Design review of a nanobody against a Bacteroidota nucleotidyl transferase domain

The nanobody covered a surface built from helices, a loop bearing a phenylalanine, and strands rich in aliphatic side chains. That surface belonged to a polymerase nucleotidyl transferase domain-containing protein from Bacteroidota. The structures and binding effects described here, however plausible, were computed rather than measured.

Target sequence: MKKNREIVLNAIRSTLSQIAPAGTKVVLFGSRARGDARDDSDWDILIILDKTKLEADDYDNISYPLRELGWKLKECINPVMYTLKDWMKYSFSPFYHNVTNEGIILL

Starting nanobody sequence: ELQLVESGGGLVQAGGSLTVSCAASGFLSSINYIGWSRQAPGKERELVAMILSEDLLIYADTVEGRFTISRDNAKNTLYLQMNSLKPEDTAMYYCVAINDDWGEERIPNKRYWGQGTQVTVSG

A model of the two together, with the target as the first chain:
Amino acid sequence: MKKNREIVLNAIRSTLSQIAPAGTKVVLFGSRARGDARDDSDWDILIILDKTKLEADDYDNISYPLRELGWKLKECINPVMYTLKDWMKYSFSPFYHNVTNEGIILL
Amino acid sequence: ELQLVESGGGLVQAGGSLTVSCAASGFLSSINYIGWSRQAPGKERELVAMILSEDLLIYADTVEGRFTISRDNAKNTLYLQMNSLKPEDTAMYYCVAINDDWGEERIPNKRYWGQGTQVTVSG
């Protein structure tokens, strides 16, 4: 049975509203954002934290809850975390270009 | 419309210093970040330095410690002070402004570029 895209996105948004620190930006990218996803495609989630360094607690408090949500939903949720500084430092990269062209803001 | 005009490029000996400037005019209210990029012959354009906020500056690893980015808000002018110049710093230097006003659904992907100023470092 196919899972409704909006059901999964609303679950992700609800989880993020509970766990994301103030100033956090979150973007869906990849095939789920482009609209060419298969049923088994990952949910690629970019998370940009308004800080200069990632710390172990950031992974534990943000990436893990999203991965656990994926397990509950039987979906592969793939969080990718950046600080704002690193996101902008690599703003000439192909990845930055692709995310900014295709991404859908979740938070 | 936002216009960026670079100046101050030229020929300089290795080990020397040079300051390039970028005058900004026009619509500025939507610009979050401003900085410098460069493109050497046969290479891709790369970020050199950027101001994210008063306290948060970015430098490429290849220029850190040698280059200093600054701006004068009263004059709407961005500067790049380049010290200890090397032949590998030879490039066209471009001012770049980035609108990073995230909307409700889609990320704006808008960058504004100047025409560039040539910096040539002879060895």
């Amino acid at each position: 049975m196919k899972k409704n895209r909006e059901i999964v996105l609303n679950a992700i948004r609800s989880t993020l509203s509970q766990i994301a620190p103030a100033g956090t930006k979150v973007v869906l990218f990849g095939s789920r954002a482009r609209g060419d996803a298969r049923d088994d495609s990952d949910w690629d989630i970019l998370i940009i934290l308004d800080k200069t360094k990632l710390e172990a607690d950031d992974y534990d408090n943000i990436s893990y809850p999203l991965r656990e949500l994926g397990w509950k939903l039987k979906e592969c949720i793939n969080p990718v975390m950046y600080t704002l500084k690193d996101w902008m430092k690599y703003s000439f990269s192909p990845f930055y270009h692709n995310v900014t062209n295709e991404g859908i803001i979740l938070l | 419309e936002l216009q960026l005009v670079e100046s101050g490029g030229g020929l300089v000996q290795a080990g020397g210093s040079l300051t390039v400037s970028c005058a900004a005019s026009g619509f500025l209210s939507s610009i979050n970040y401003i900085g410098w990029s460069r493109q050497a012959p046969g290479k891709e354009r790369e970020l050199v330095a950027m101001i994210l906020s008063e306290d948060l500056l970015i430098y490429a690893d290849t220029v850190e410690g040698r280059f200093t980015i600054s701006r004068d808000n009263a004059k709407n002018t961005l500067y790049l002070q380049m010290n200890s110049l090397k032949p590998e710093d030879t490039a066209m230097y471009y001012c770049v402004a980035i609108n990073d006003d995230w909307g409700e659904e889609r990320i704006p992907n808008k960058r504004y570029w100047g025409q560039g100023t040539q910096v040539t470092v002879s060895g």

Numbering runs sequentially along each chain, not by an antibody scheme. At the start, the binder's framework surrounded target Phe92, while CDR1 and CDR2 lay against the helix carrying target Lys85, Met88 and Lys89. CDR3 reached across to the strands around target Val27 and Ile105. Each candidate was made from the best design so far, called the working design, and compared with it.

1. With Arg111Tyr in CDR3, the complex was predicted to be far less stable. The arginine had rested against target Ser91 and hydrogen-bonded to its backbone. The candidate could not be placed reliably, perhaps because a rigid ring could not reproduce that long, flexible donor. Arg111 stayed.

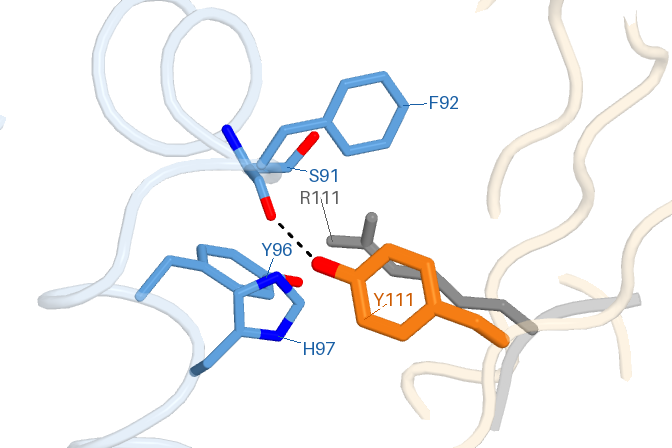
Arg111Tyr is shown with target Ser91, Phe92, Tyr96 and His97, with the old side chain gray, the new one orange and target residues blue. Only one of the repeated predictions is pictured each time, with dashes for its possible hydrogen bonds; the discussion ignores those that don't recur across predictions.

2. Glu104Ser in CDR3 was evaluated, and its predicted binding was about as strong as the working design's. Both side chains only grazed target Ile105, suggesting that the carboxylate contributed little. The substitution was not kept.

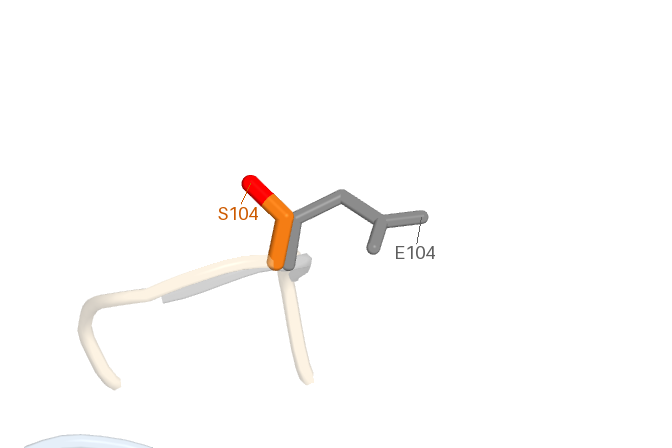
Glu104Ser is shown, with no target residue near enough to draw.

3. Leu57Tyr in CDR2 with Glu105Met in CDR3 gave a predicted loss of affinity. Leu57 had only brushed target Lys85, while Glu105 had shared a main-chain hydrogen bond with target Ile105. No dependable pose emerged to explain the loss, and neither substitution could be blamed alone. Both were dropped.

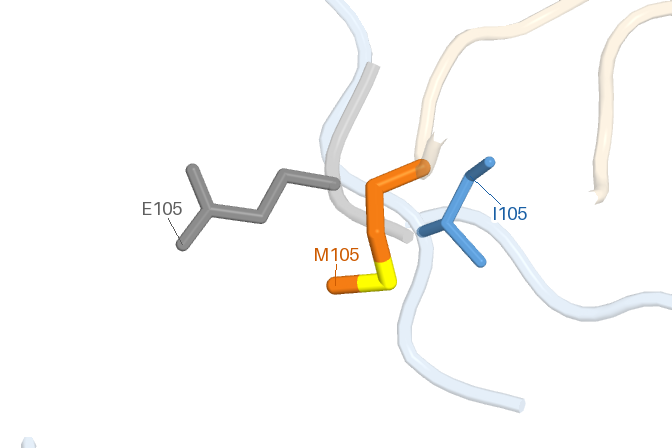
Glu105Met is shown beside target Ile105.

4. With Ile58Val in CDR2, the binder was predicted to grip the target better. Isoleucine had lain against target Lys85, Met88 and Lys89, whereas valine met only Lys89. Reduced contact did not explain the gain, though the smaller branched side chain may have fitted the helix more comfortably. This became the working design.

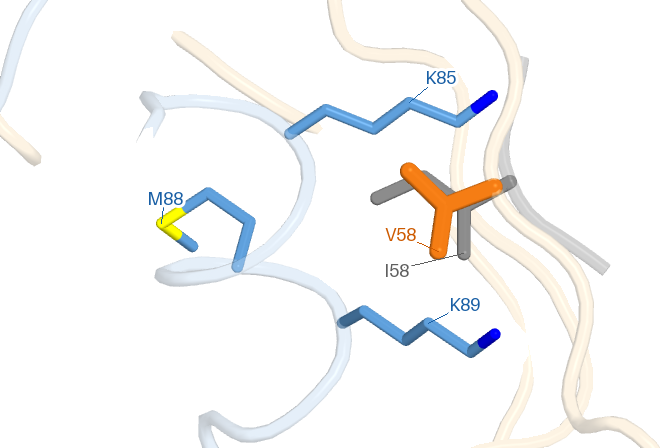
Ile58Val is shown with target Lys85, Met88 and Lys89.

5. Grafting Glu105Arg onto the working design loosened its modelled grip. The main-chain bond to target Ile105 survived the charge reversal, but neighbouring binder Arg106 lost a hydrogen bond to the backbone of target Gly103, a possible cause of the decline. Glu105 stayed.

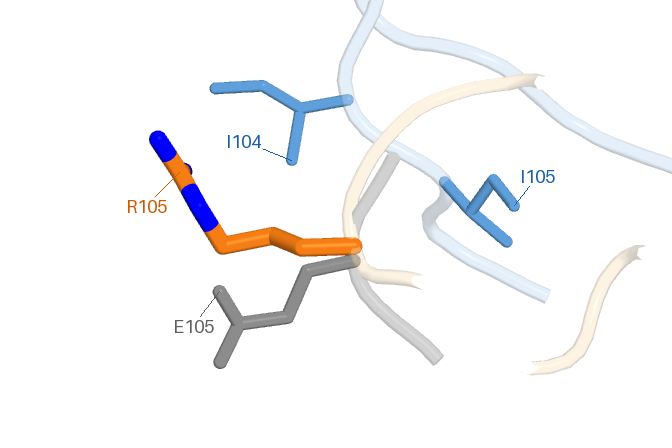
Glu105Arg is shown with target Ile104 and Ile105.

6. Once the binder acquired Asn109Gln in CDR3, the complex was predicted to be less stable. The longer amide left target Thr100 to lie against and hydrogen-bond to target Tyr96, and binder Arg106 again lost its bond to target Gly103. The new contact apparently did not repay those losses, and the candidate was set aside.

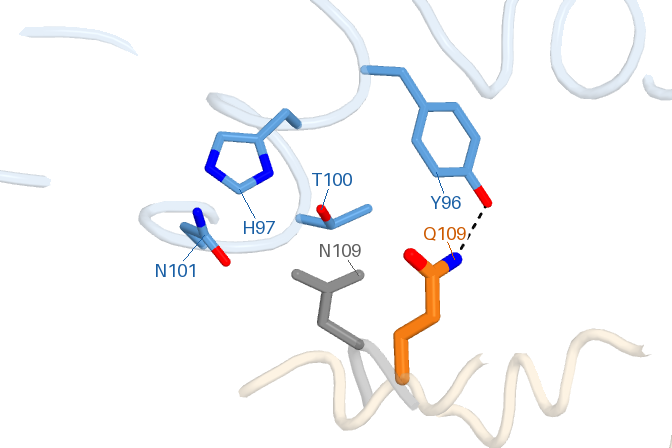
Asn109Gln is shown with target Tyr96, His97, Thr100 and Asn101.

7. Glu104Gly and Asn109Glu were evaluated together, and the candidate was predicted to bind more strongly than the working design. Position 104 still only grazed target Ile105. Glu109 hydrogen-bonded to target Tyr96 and lay against both Tyr96 and Thr100, although binder Arg106 lost its bond to target Gly103. A carboxylate is a good acceptor for a tyrosine hydroxyl, but this comparison could not divide the credit. Both substitutions were carried forward.

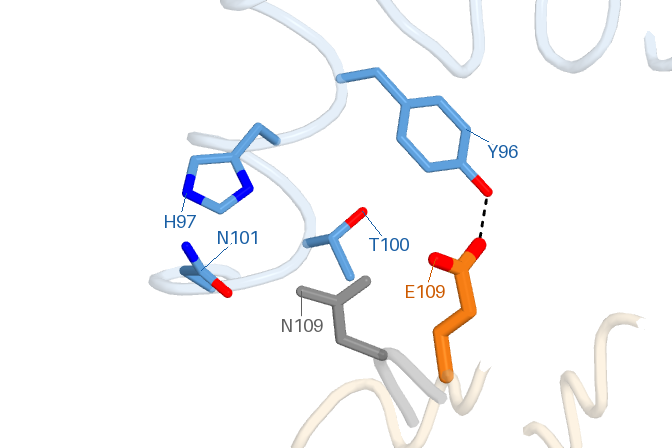
Asn109Glu is shown with target Tyr96, His97, Thr100 and Asn101.

8. Glu105Arg, made on the new working design, left predicted affinity about level. Arginine kept the main-chain bond to target Ile105 and added packing against target Ile104, but approached the like-charged target Arg5. These effects may have cancelled, and the Arg106 bond lost in candidate 5 was already absent. The substitution was not kept.

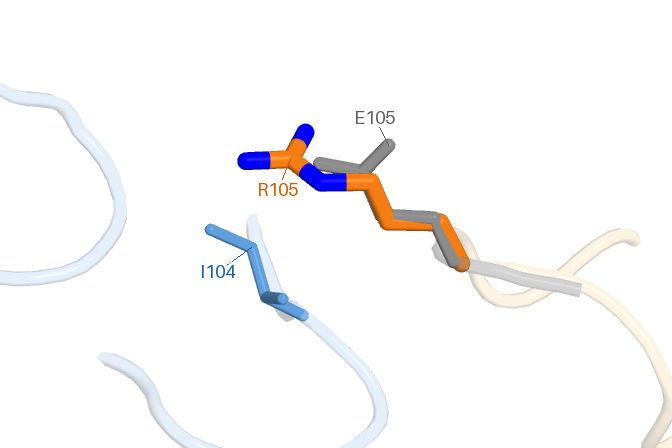
Glu105Arg is shown beside target Ile104.

9. With Leu57Gln, the binder's modelled grip was about the same. Either residue merely skimmed target Lys85, so polarity here seemed to matter little. Binder Leu52 gained contact with target Lys85, and binder Leu56 with target Thr52, without evident benefit. Leu57 stayed.

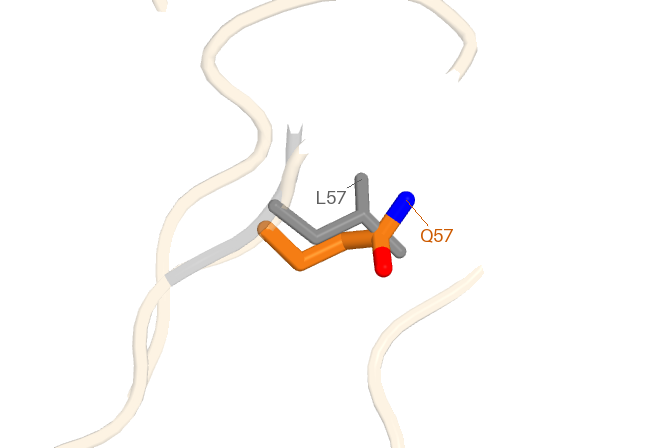
Leu57Gln is shown, with no target residue near enough to draw.

10. Introducing Glu109Ile weakened the predicted hold on the target. Isoleucine still touched target Thr100 but gave up both the packing and the hydrogen bond with target Tyr96. This suggested that a polar group able to reach the tyrosine mattered more than hydrophobicity. Glu109 was retained.

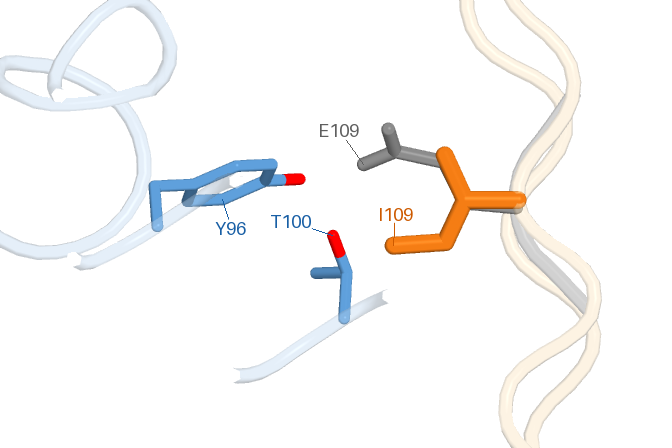
Glu109Ile is shown with target Tyr96 and Thr100.

11. With Gly104Ser, the complex was expected to be about as stable as before. Contact with target Ile105 remained marginal, and Gly104 stayed. Serine had now matched both glutamate and glycine here, which pointed to Asn109Glu as the likelier source of the gain in candidate 7.

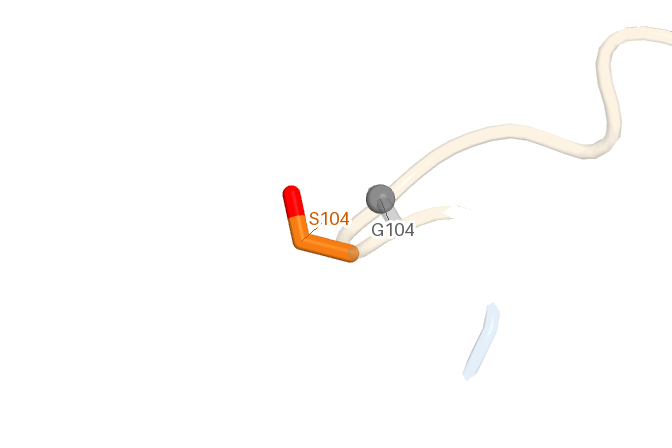
Gly104Ser is shown, with no target residue near enough to draw.

12. Tyr59Phe in CDR2 was evaluated, and computed binding roughly matched that of the working design. Both rings made only glancing contact with target Lys89, so the hydroxyl appeared dispensable. Tyr59 stayed.

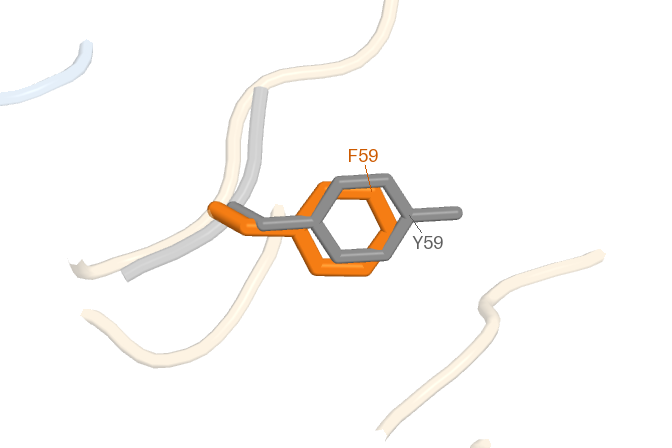
Tyr59Phe is shown, with no target residue near enough to draw.

13. Leu52Tyr in CDR2 with Arg111Lys in CDR3 gave a large predicted loss of affinity. Leu52 had sat against target Leu84 and Met88, and Arg111 had bonded to the backbone of target Ser91. The candidate had no reliable pose. Tyrosine may have crowded the helix, or lysine may have replaced the guanidinium group poorly, but the effects could not be separated. Both were dropped.

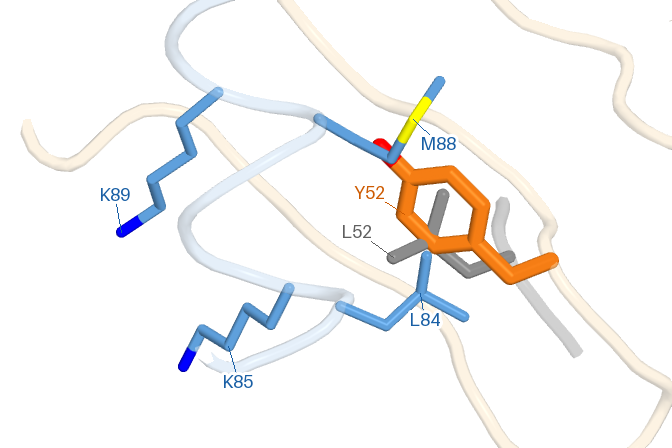
Leu52Tyr is shown with target Leu84, Lys85, Met88 and Lys89.

14. With Leu52Val, the binder was predicted to grip the target less well. Valine touched the same target residues, Leu84 and Met88, so no lost partner explained the result. Its shorter side chain possibly filled that hydrophobic patch less snugly. Leu52 was retained.

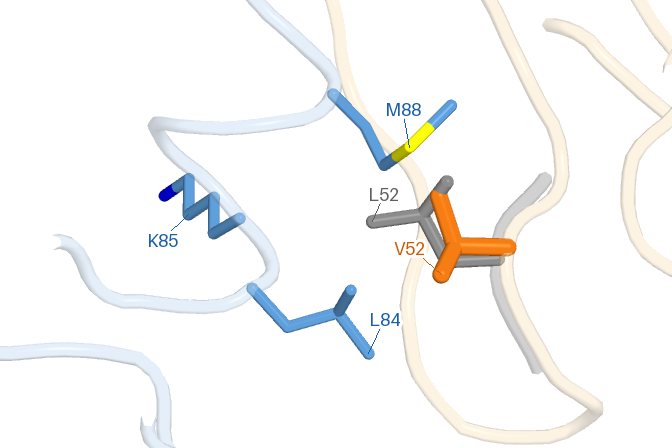
Leu52Val is shown with target Leu84, Lys85 and Met88.

15. Grafting Trp102Glu into CDR3 greatly loosened the predicted grip. The indole had covered target Lys25, Val27 and Ile105, and the candidate could not be positioned with confidence. A smaller, charged side chain was probably a poor cover for this largely nonpolar patch, even with a lysine nearby. Trp102 stayed.

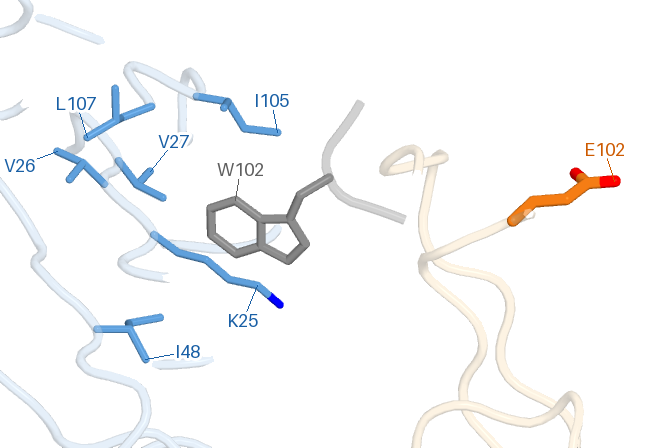
Trp102Glu is laid onto the earlier design's pose, with target Lys25, Val26, Val27, Ile48, Ile105 and Leu107.

16. Once the binder acquired Pro108Lys in CDR3, the complex was predicted to be more stable. Neither residue touched the target consistently, so contacts did not explain the gain. Removing proline's constraint may have helped binder Ile107 and Glu109 settle, or the added charge may have mattered. This became the working design.

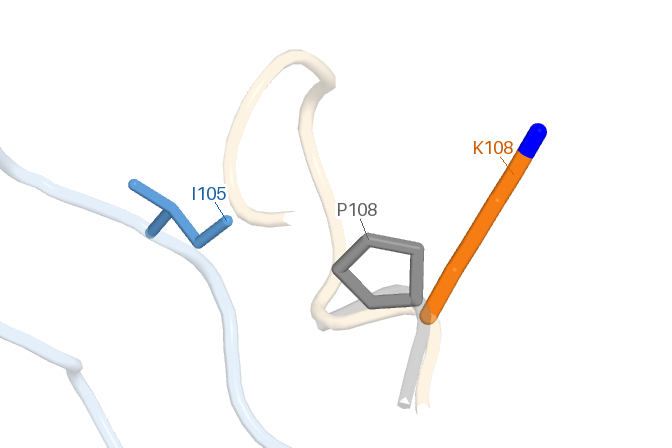
Pro108Lys is shown with target Ile105.

17. Leu56Ser in CDR2 and Glu105Arg in CDR3 were evaluated together, and predicted binding was about as strong as before. Serine gave up leucine's contact with target Lys85. Arg105 again kept its bond to target Ile105, lay against Ile104 and approached Arg5. Elsewhere, binder Met50 gained contact with target Met88, while binder Leu52 left target Leu84. Gains and losses may have balanced, and neither substitution was kept.

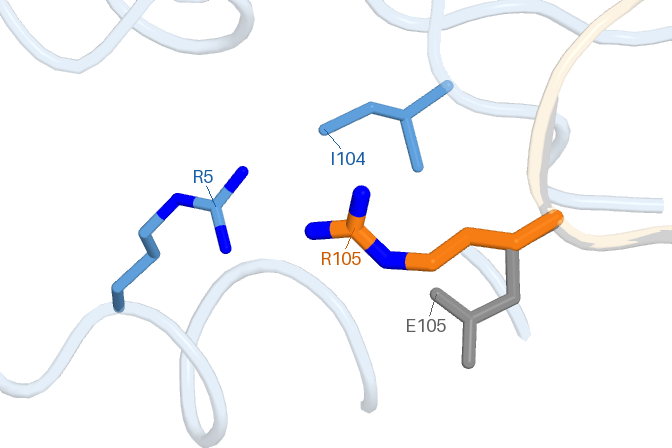
Glu105Arg is shown with target Arg5 and Ile104.

18. Glu54Ser in CDR2 gave a predicted loss of affinity. Neither side chain made lasting contact with the target, leaving the cause unclear. Longer-range attraction to the lysines of the target helix was one possibility. Glu54 was retained.

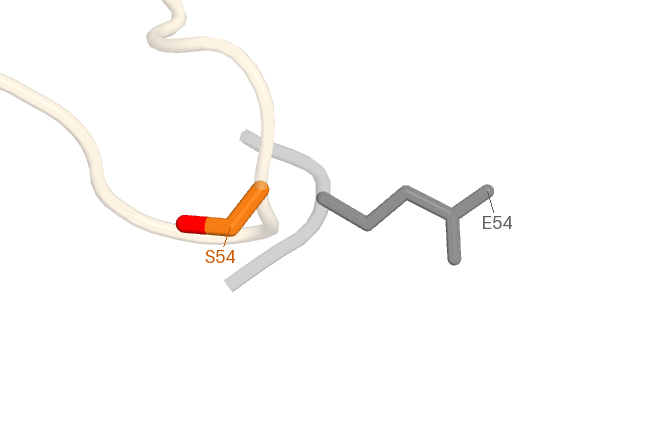
Glu54Ser is shown with the old binder laid onto the new pose and no target residue near enough to draw.

The best design overall was candidate 16, carrying Ile58Val, Glu104Gly, Pro108Lys and Asn109Glu. It was predicted to bind far better than the starting nanobody, and its interface was modelled with confidence.

Final nanobody sequence: ELQLVESGGGLVQAGGSLTVSCAASGFLSSINYIGWSRQAPGKERELVAMILSEDLLVYADTVEGRFTISRDNAKNTLYLQMNSLKPEDTAMYYCVAINDDWGGERIKEKRYWGQGTQVTVSG

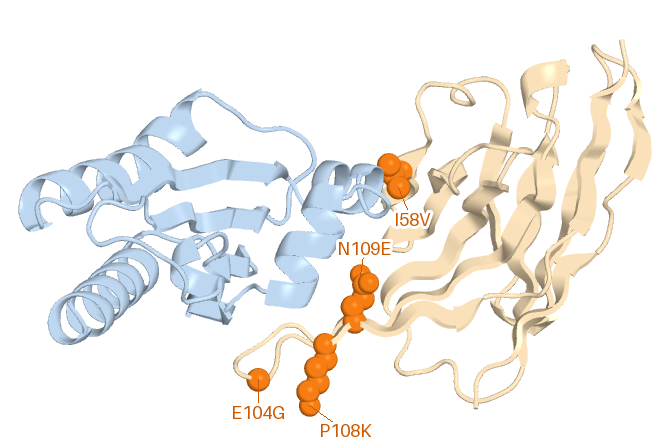
The whole final complex is shown with the target pale blue, the binder pale orange and the side chains that differ from the start as orange spheres.

The predictions favored a binder that combined nonpolar packing with well-placed hydrogen bonds. In CDR3, that meant a large aromatic residue, Trp102, over the target's strands, Arg111 donating to the backbone of target Ser91, and Glu109 reaching target Tyr96 while still touching Thr100. Against the target helix, they favored aliphatic residues of particular sizes, leucine at binder position 52 and valine at 58. Binder Lys108 and Glu54 were also preferred, despite lacking persistent contacts.

Other contacts were present at both start and finish but went untested. Binder Ser37, Arg45, Leu47 and Trp113 surrounded target Phe92, binder Tyr33 met target Met88, binder Asp61 formed a salt bridge with target Lys89, and binder Ile107 lay on target Val27, Thr100 and Ile105.

Binder positions 57, 59 and 104 tolerated the single substitutions tried, while position 105 bonded through its backbone and gained nothing from arginine. The predictions argued most strongly against glutamate at 102, tyrosine at 111 and the pairing of Tyr52 with Lys111. They also disfavored shortening Leu52, replacing Glu54 with serine, and placing glutamine or isoleucine at 109.